The surface this nanobody covers is a patch of β-strands and neighboring loops on a cytosolic protein from Roseomonas. Aromatic and aliphatic side chains share the patch with several charged ones. Every structure and binding effect described here comes from computation, not from experiment.

The target sequence, which may be a single domain of the protein, is: MSAVRCFLDLSTAHLSDEDRALLDACAGHDTGEVLCARTPYGWFVFASEERPEISDTLWGLFQAARGQGCEYLLFDRDAPMLEDFATFEWNA

The starting binder, a nanobody of 116 residues, is: EVQLVESGGGLVQPGRSLTLSCAASGFTSSFLYTGWYRQAPGKQRELVAAILGTRTDYADSVKGRFTISRDNAKNSIYLQMNSLRPEDTALYYCAALEYGSFETYWGQGTQVTVSS

Computed backbone of the complex, before any changes:
Amino acid sequence: MSAVRCFLDLSTAHLSDEDRALLDACAGHDTGEVLCARTPYGWFVFASEERPEISDTLWGLFQAARGQGCEYLLFDRDAPMLEDFATFEWNA
Amino acid sequence: EVQLVESGGGLVQPGRSLTLSCAASGFTSSFLYTGWYRQAPGKQRELVAAILGTRTDYADSVKGRFTISRDNAKNSIYLQMNSLRPEDTALYYCAALEYGSFETYWGQGTQVTVSS
Repeated sequence: MSAVRCFLDLSTAHLSDEDRALLDACAGHDTGEVLCARTPYGWFVFASEERPEISDTLWGLFQAARGQGCEYLLFDRDAPMLEDFATFEWNA
Repeated sequence: EVQLVESGGGLVQPGRSLTLSCAASGFTSSFLYTGWYRQAPGKQRELVAAILGTRTDYADSVKGRFTISRDNAKNSIYLQMNSLRPEDTALYYCAALEYGSFETYWGQGTQVTVSS
């Protein structure tokens, strides 16, 4: 039983086109490589402790969330960008 | 199993107000995302208002007239609809994404009809 759970809240600008395509393929499916769901302006994603078949960039974000004690990432169009992580301006 | 039950719909005159309620039950954690959607006959379902974390968002057509709120103690989500117009006529649905389940749940809808 957990008293508190949290998510790292960050811009979809941190997701490459490949990352977005992966999350779309996994969202709403029990058998996806990544456990996630679509939200109105992005994706809600479980930051697994063991690395799934994902990009180095997305894995780095999983580790960043876990390093802050968060089990989840909320990628949202309206969320702020994180200074310490790459953005993909060509995809924005 | 998560259930969302809407109430508060009805027939009202233009310019009047209604409050929709959505009672949630059967969940094991809190909701990350809760929202109200509507679908008019022959139209696609559209977002009306949503709460996502601490942010709220409204469709442009309802800004200034509708207010979404949540009472976590009562596990309820509300939509206060003021200055109703005939074009607000639709079936209104509550939706929620449960933290950790990654599934979006939908209610059965409550009808709002704005007419003389």

Residues are numbered sequentially along each chain, not by an antibody scheme, and CDR1, CDR2 and CDR3 are the nanobody's binding loops. Each variant is built on and compared with the reference, meaning the best design so far.

The first mutation is p.Leu52Val in CDR2, and the prediction is that it leaves binding about unchanged. Leucine rests against the target's Leu74, while the shorter valine keeps that contact and also meets the target's Pro40. Either hydrophobic side chain seems to serve, and the starting design remains the reference.

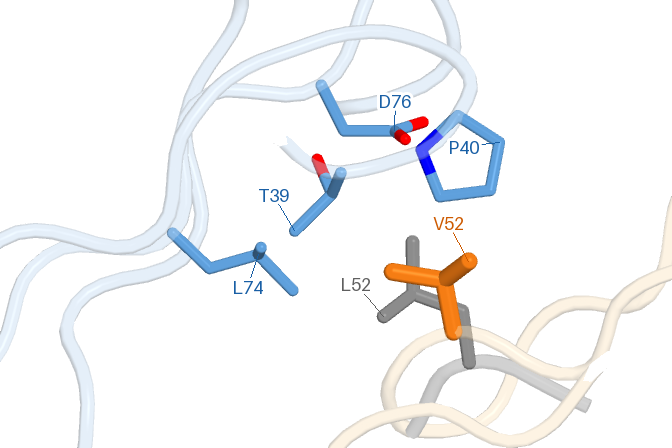
The p.Leu52Val site, with the old side chain in gray, the new one in orange, and target residues Thr39, Pro40, Leu74 and Asp76 in blue. These views use one predicted model apiece and draw its polar contacts as dashes; the description keeps to bonds found in a majority of the models.

The computed effect of p.Phe102His, in CDR3, is reduced target engagement. Phenylalanine lies in a largely hydrophobic bed formed by the target's Leu35, Cys36, Ala37, Phe44, Val45, Phe46 and Tyr72. With histidine, the binder has no reliable placement. A smaller, more polar ring probably suits these surroundings poorly, and Phe102 stays.

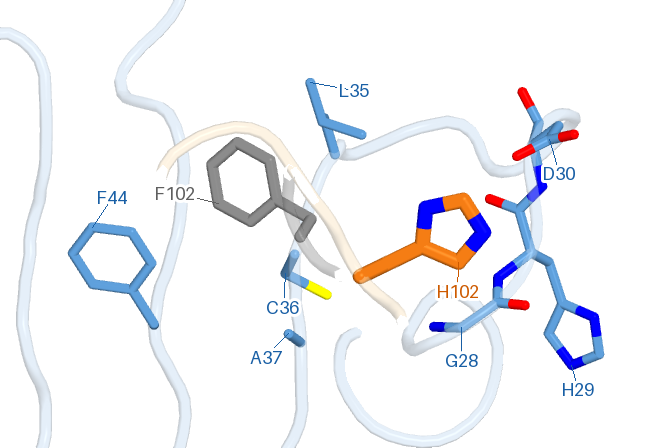
The p.Phe102His variant laid onto the reference pose, with target residues including Leu35, Cys36, Ala37 and Phe44.

Predicted binding after p.Gly100Asp is better than that of the reference. Glycine at this CDR3 position only grazes the target's Phe44 and Tyr72, whereas aspartate forms a salt bridge with the target's Arg5. The new charge pair is the likely source of the gain, and this variant becomes the reference.

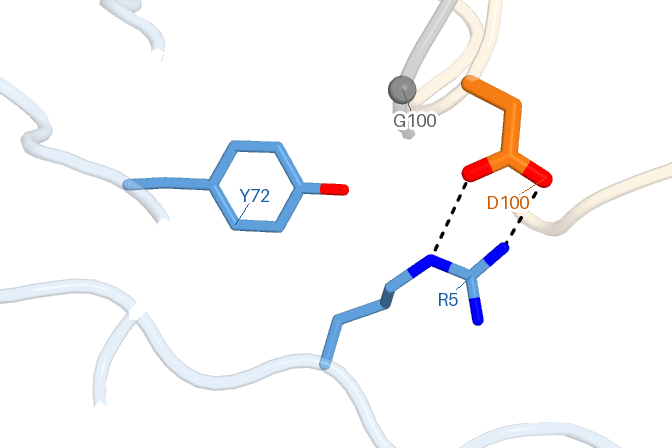
The p.Gly100Asp site beside target residues Arg5 and Tyr72.

Modeled next is p.Asp100Ser, and it appears to impair binding. Serine is polar but neutral, so the salt bridge to the target's Arg5 gives way to a faint contact. The binder's Arg55 also loses its packing against the target's Ala79. This supports the idea that charge matters at position 100, and the aspartate is kept.

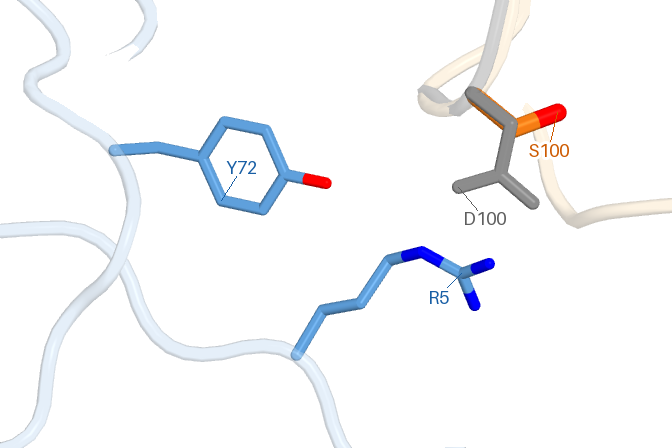
The p.Asp100Ser site with target residues Arg5 and Tyr72.

Placed in the reference, p.Arg55Val seems highly unfavorable to predicted binding. This CDR2 arginine forms salt bridges with the target's Asp9 and Asp76 and lies against its Ala79. Valine has neither the reach nor the charge to pair with those acids, which plausibly explains why no dependable complex emerges.

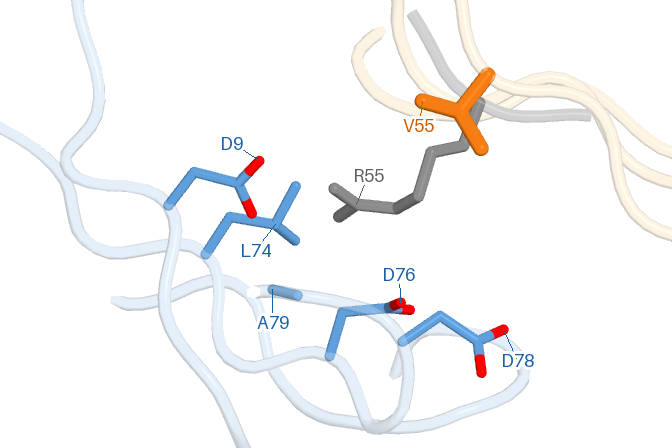
The p.Arg55Val variant laid onto the reference pose, with target residues Asp9, Leu74, Asp76, Asp78 and Ala79.

The expectation for p.Leu32Ile, in CDR1, is that it strengthens binding. Both isomers sit against the target's Phe7, Phe44 and Leu74, so the partners alone do not explain the difference. Isoleucine branches closer to the backbone and may seat the binder a little differently, since the binder's Asp57 gains a hydrogen bond to the target's Tyr41. Ile32 joins Asp100 in the reference.

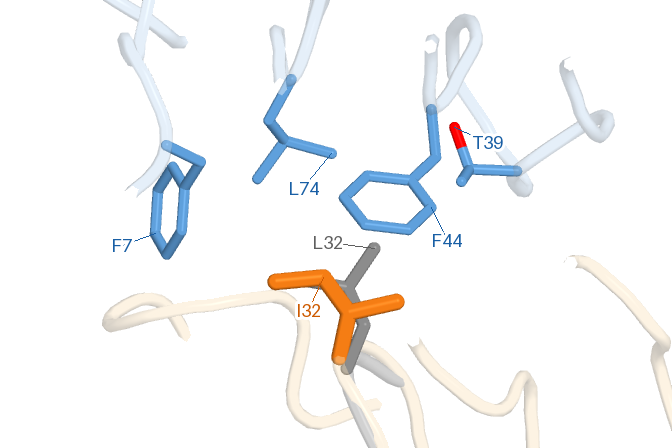
The p.Leu32Ile site among target residues Phe7, Thr39, Phe44 and Leu74.

With p.Ser29Asp, modeled engagement is reduced relative to the reference. This CDR1 serine brushes the target's Arg5, but aspartate makes no lasting contact with the target, and the hydrogen bond from binder Asp57 to target Tyr41 disappears. Putting an acid near an arginine does not guarantee a salt bridge.

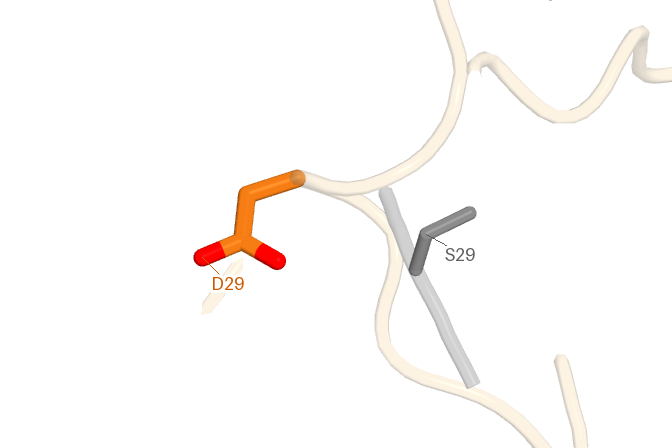
The p.Ser29Asp site, with the old binder laid onto the new pose and no target residue close enough to draw.

Binding after p.Gly53Asn is predicted to be worse than that of the reference. Glycine in CDR2 lightly touches the target's Phe7 and Leu74. Asparagine packs against Phe7, but a hydrogen bond between the binder's Asp100 and the target's Tyr72 is lost. Making room for a side chain here may disturb the fit elsewhere.

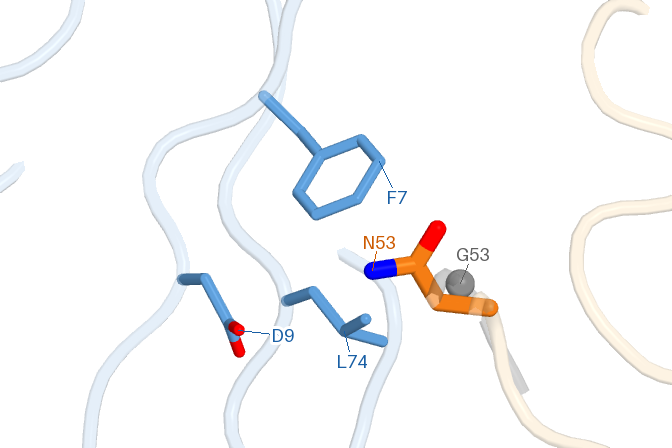
The p.Gly53Asn site with target residues Phe7, Asp9 and Leu74.

What is modeled in the next variant is p.Tyr33Asp, in CDR1, and it appears to enhance binding. Tyrosine leans on the target's Pro40, while aspartate only skims Thr39, Pro40 and Leu74. Meanwhile the binder's Leu52 shifts from the target's Thr39, Leu74 and Asp76 to its Pro40 and Tyr41. The benefit may come from this repacking more than from any contact of the aspartate itself. Asp33 is carried forward into the reference.

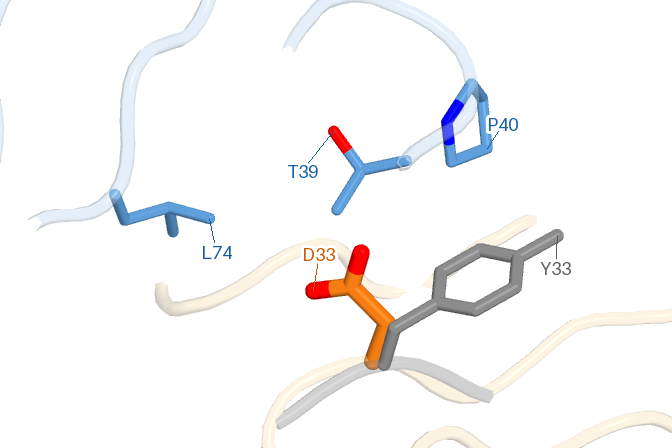
The p.Tyr33Asp site facing target residues Thr39, Pro40 and Leu74.

It seems from the prediction that p.Ser29Gln is strongly unfavorable to binding. Glutamine keeps serine's marginal contact with the target's Arg5 and adds an equally light one with its Ala3. These contacts do not account for so large a drop, and Ser29 stays.

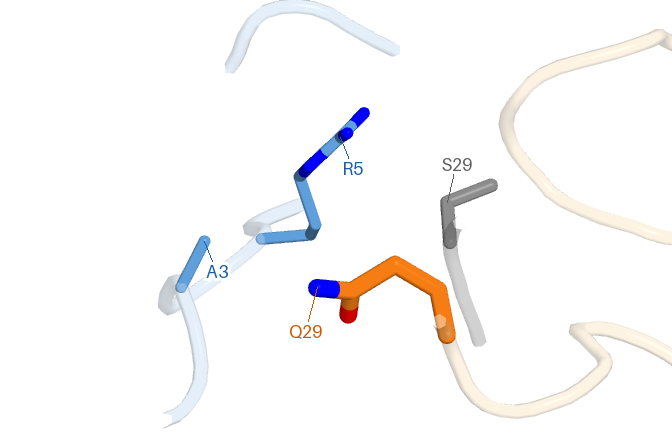
The p.Ser29Gln site near target residues Ala3 and Arg5.

The prediction for p.Tyr99Arg is that it greatly weakens binding. This CDR3 tyrosine nestles among the target's Arg5, Phe7, Phe44 and Tyr72, and with arginine the binder's position becomes uncertain. The mutation probably costs aromatic packing while bringing a positive charge close to the target's own arginine.

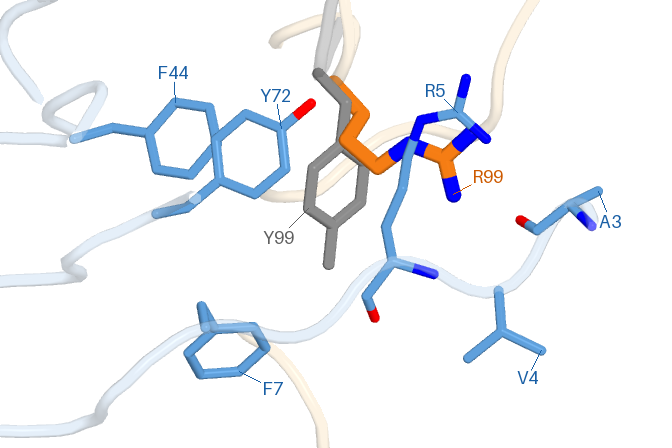
The p.Tyr99Arg variant laid onto the reference pose, with target residues including Arg5, Phe7, Phe44 and Tyr72.

The effect of p.Ser29Phe on computed engagement is a steep reduction. Serine's light touch on the target's Arg5 is gone, the ring finds no stable partner, and binder Asp100 loses its hydrogen bond to target Tyr72. Acidic, neutral polar and aromatic replacements all fare worse here, so the small serine may help CDR1 hold its shape.

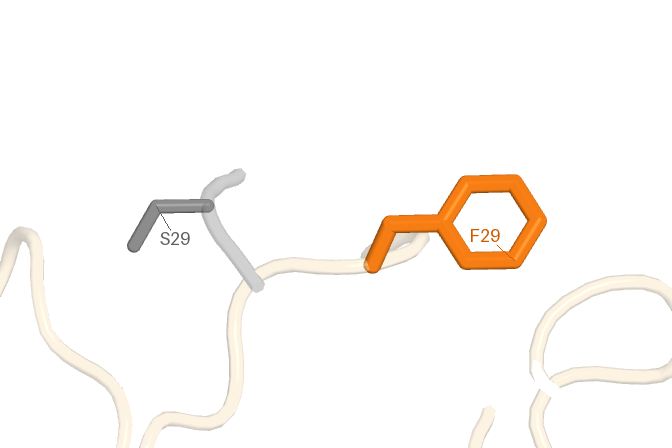
The p.Ser29Phe site, with the old binder laid onto the new pose and no target residue within drawing range.

Predicted binding after p.Thr54Ile is on par with that of the reference. Both side chains at this CDR2 position only just reach the target's Phe7 and Asp9. The binder's framework residue Leu47 loses contact with the target's Pro40, at no evident cost. With nothing gained, the reference keeps threonine.

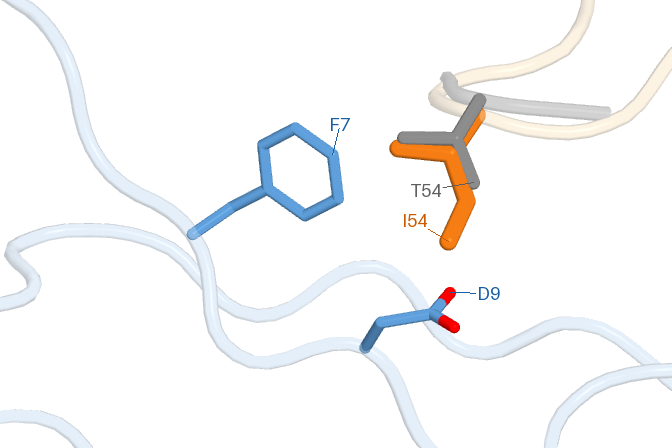
The p.Thr54Ile site beside target residues Phe7 and Asp9.

When p.Phe102Arg is modeled, it appears to impair binding severely. Phenylalanine's broad contact with the target, including Leu35, Phe44 and Phe46, gives way to a complex that cannot be placed with confidence. Burying a charge among such nonpolar side chains is likely to be expensive.

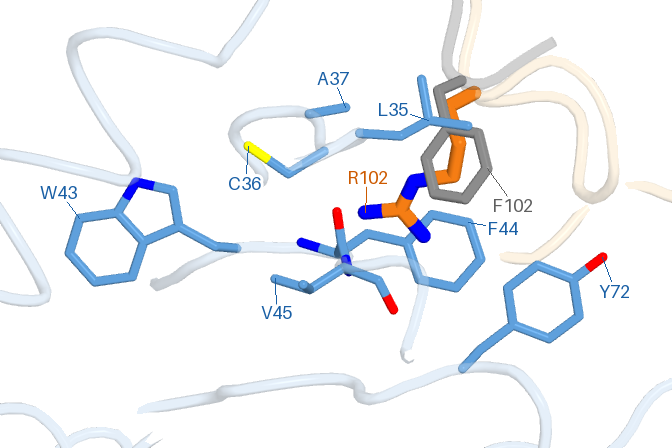
The p.Phe102Arg variant laid onto the reference pose, with target residues including Leu35, Ala37, Trp43, Phe44 and Tyr72.

At the same position, p.Phe102Ser seems very unfavorable to predicted binding. Serine is too small to cover the hydrophobic surface that phenylalanine occupies, and again no trustworthy arrangement results. Together with histidine and arginine, it suggests that this site needs both bulk and a nonpolar face.

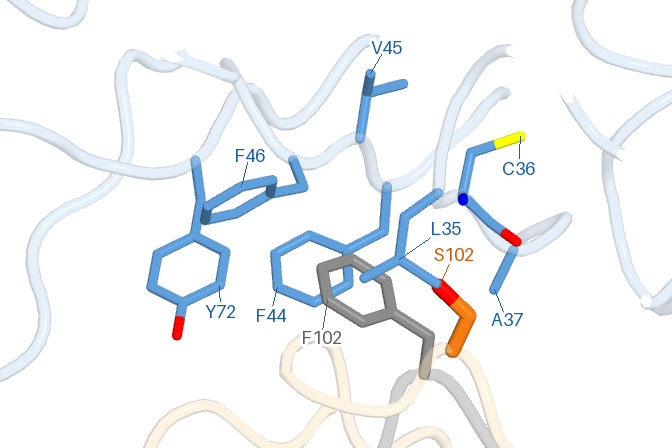
The p.Phe102Ser variant laid onto the reference pose, with target residues including Leu35, Ala37, Phe44, Phe46 and Tyr72.

The expectation is that p.Ile32Ala weakens binding by a wide margin. Isoleucine presses against the target's Phe7, Phe44 and Leu74, while the alanine variant has no well-defined binding mode. A lone methyl group presumably leaves a gap that either leucine or isoleucine can fill.

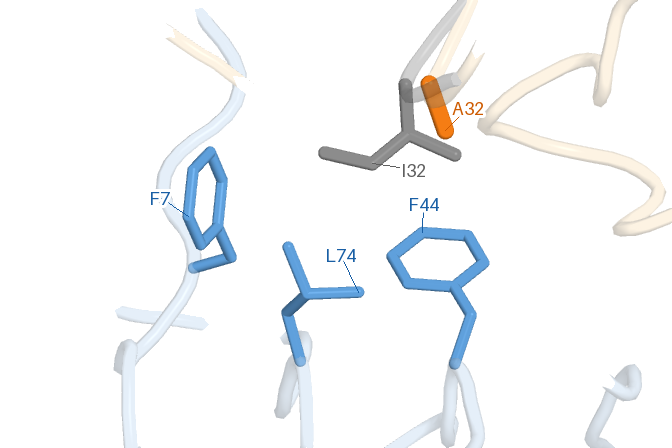
The p.Ile32Ala variant laid onto the reference pose, with target residues Phe7, Phe44 and Leu74.

With p.Gly53Leu, modeled engagement falls far below that of the reference. Glycine sits just within reach of the target's Phe7 and Leu74, and leucine leaves the binder without a convincing fit despite those hydrophobic neighbors. As with asparagine, there may be too little room, or the loop may need a backbone shape that favors glycine.

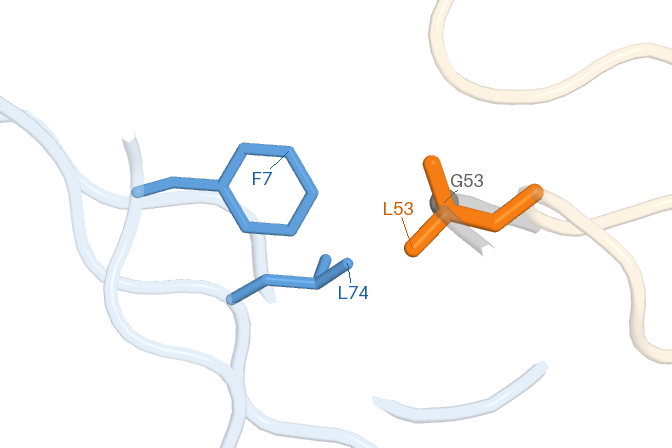
The p.Gly53Leu site with target residues Phe7 and Leu74.

Binding after p.Thr54Ala is computed to be comparable to that of the reference. Threonine grazes the target's Phe7 and Asp9, alanine only Phe7, and binder Leu47 again parts from target Pro40. Since larger and smaller replacements both make little difference, this side chain probably contributes little. The reference is unchanged.

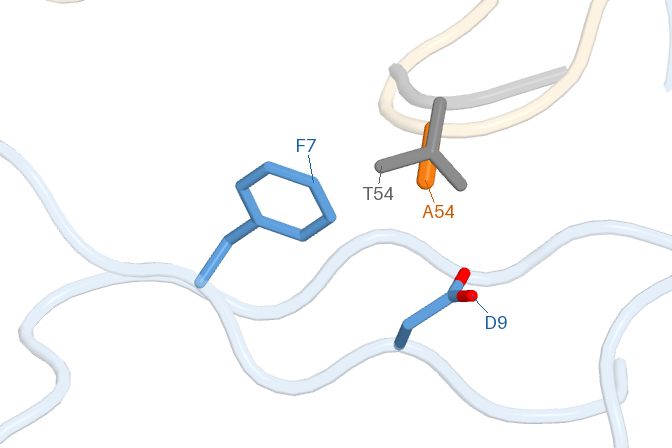
The p.Thr54Ala site with target residues Phe7 and Asp9.

The next modeled mutation is p.Asp33Leu, and it appears to impair binding badly. Leucine packs against the target's Pro40, which aspartate only skims, and the binder's Leu52 moves from the target's Pro40 and Tyr41 back to Thr39 and Leu74. The binder's Asp57 loses its hydrogen bond to target Tyr41 and ends up near the like-charged target Asp76. Leucine, like tyrosine, may compete with Leu52 for the proline, and Asp33 stays.

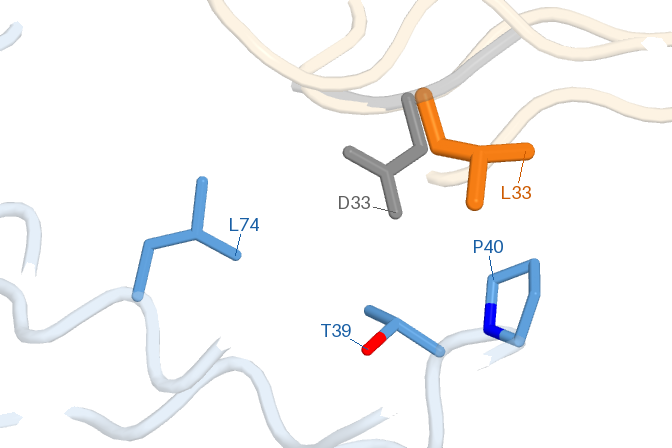
The p.Asp33Leu site facing target residues Thr39, Pro40 and Leu74.

The best design overall carries p.Leu32Ile + p.Tyr33Asp + p.Gly100Asp. It is predicted to bind far better than the starting nanobody, and its interface is modeled with confidence.

Its sequence is: EVQLVESGGGLVQPGRSLTLSCAASGFTSSFIDTGWYRQAPGKQRELVAAILGTRTDYADSVKGRFTISRDNAKNSIYLQMNSLRPEDTALYYCAALEYDSFETYWGQGTQVTVSS

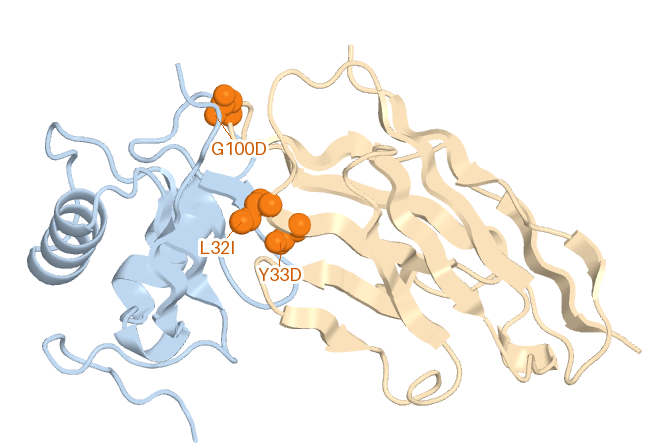
The whole final complex, with the target in pale blue, the binder in pale orange, and the side chains that differ from the start as orange spheres.

What the predictions favor against this target is a well-filled hydrophobic center with complementary charges around it. On the binder, that means a large nonpolar ring at Phe102, an aromatic side chain at Tyr99, and a bulky aliphatic one at position 32, where isoleucine outranks leucine. Binder Arg55 supplies a long, positive side chain for the target's Asp9 and Asp76, and binder Asp100 supplies a negative one for the target's Arg5. The binder's Leu47, Asp57 and Leu97 also make contact, though no variant tests them.

The predictions also favor restraint beside those anchors. Aspartate is preferred to tyrosine or leucine at binder position 33, apparently because it leaves the target's Pro40 to Leu52, and Ser29 and Gly53 are best left small. Positions 52 and 54 tolerate the mutations tried. The changes to avoid are shrinking the hydrophobic anchors, making them polar or charged, removing the salt bridges, and adding bulk at positions 29, 33 or 53 simply because they seem to touch so little.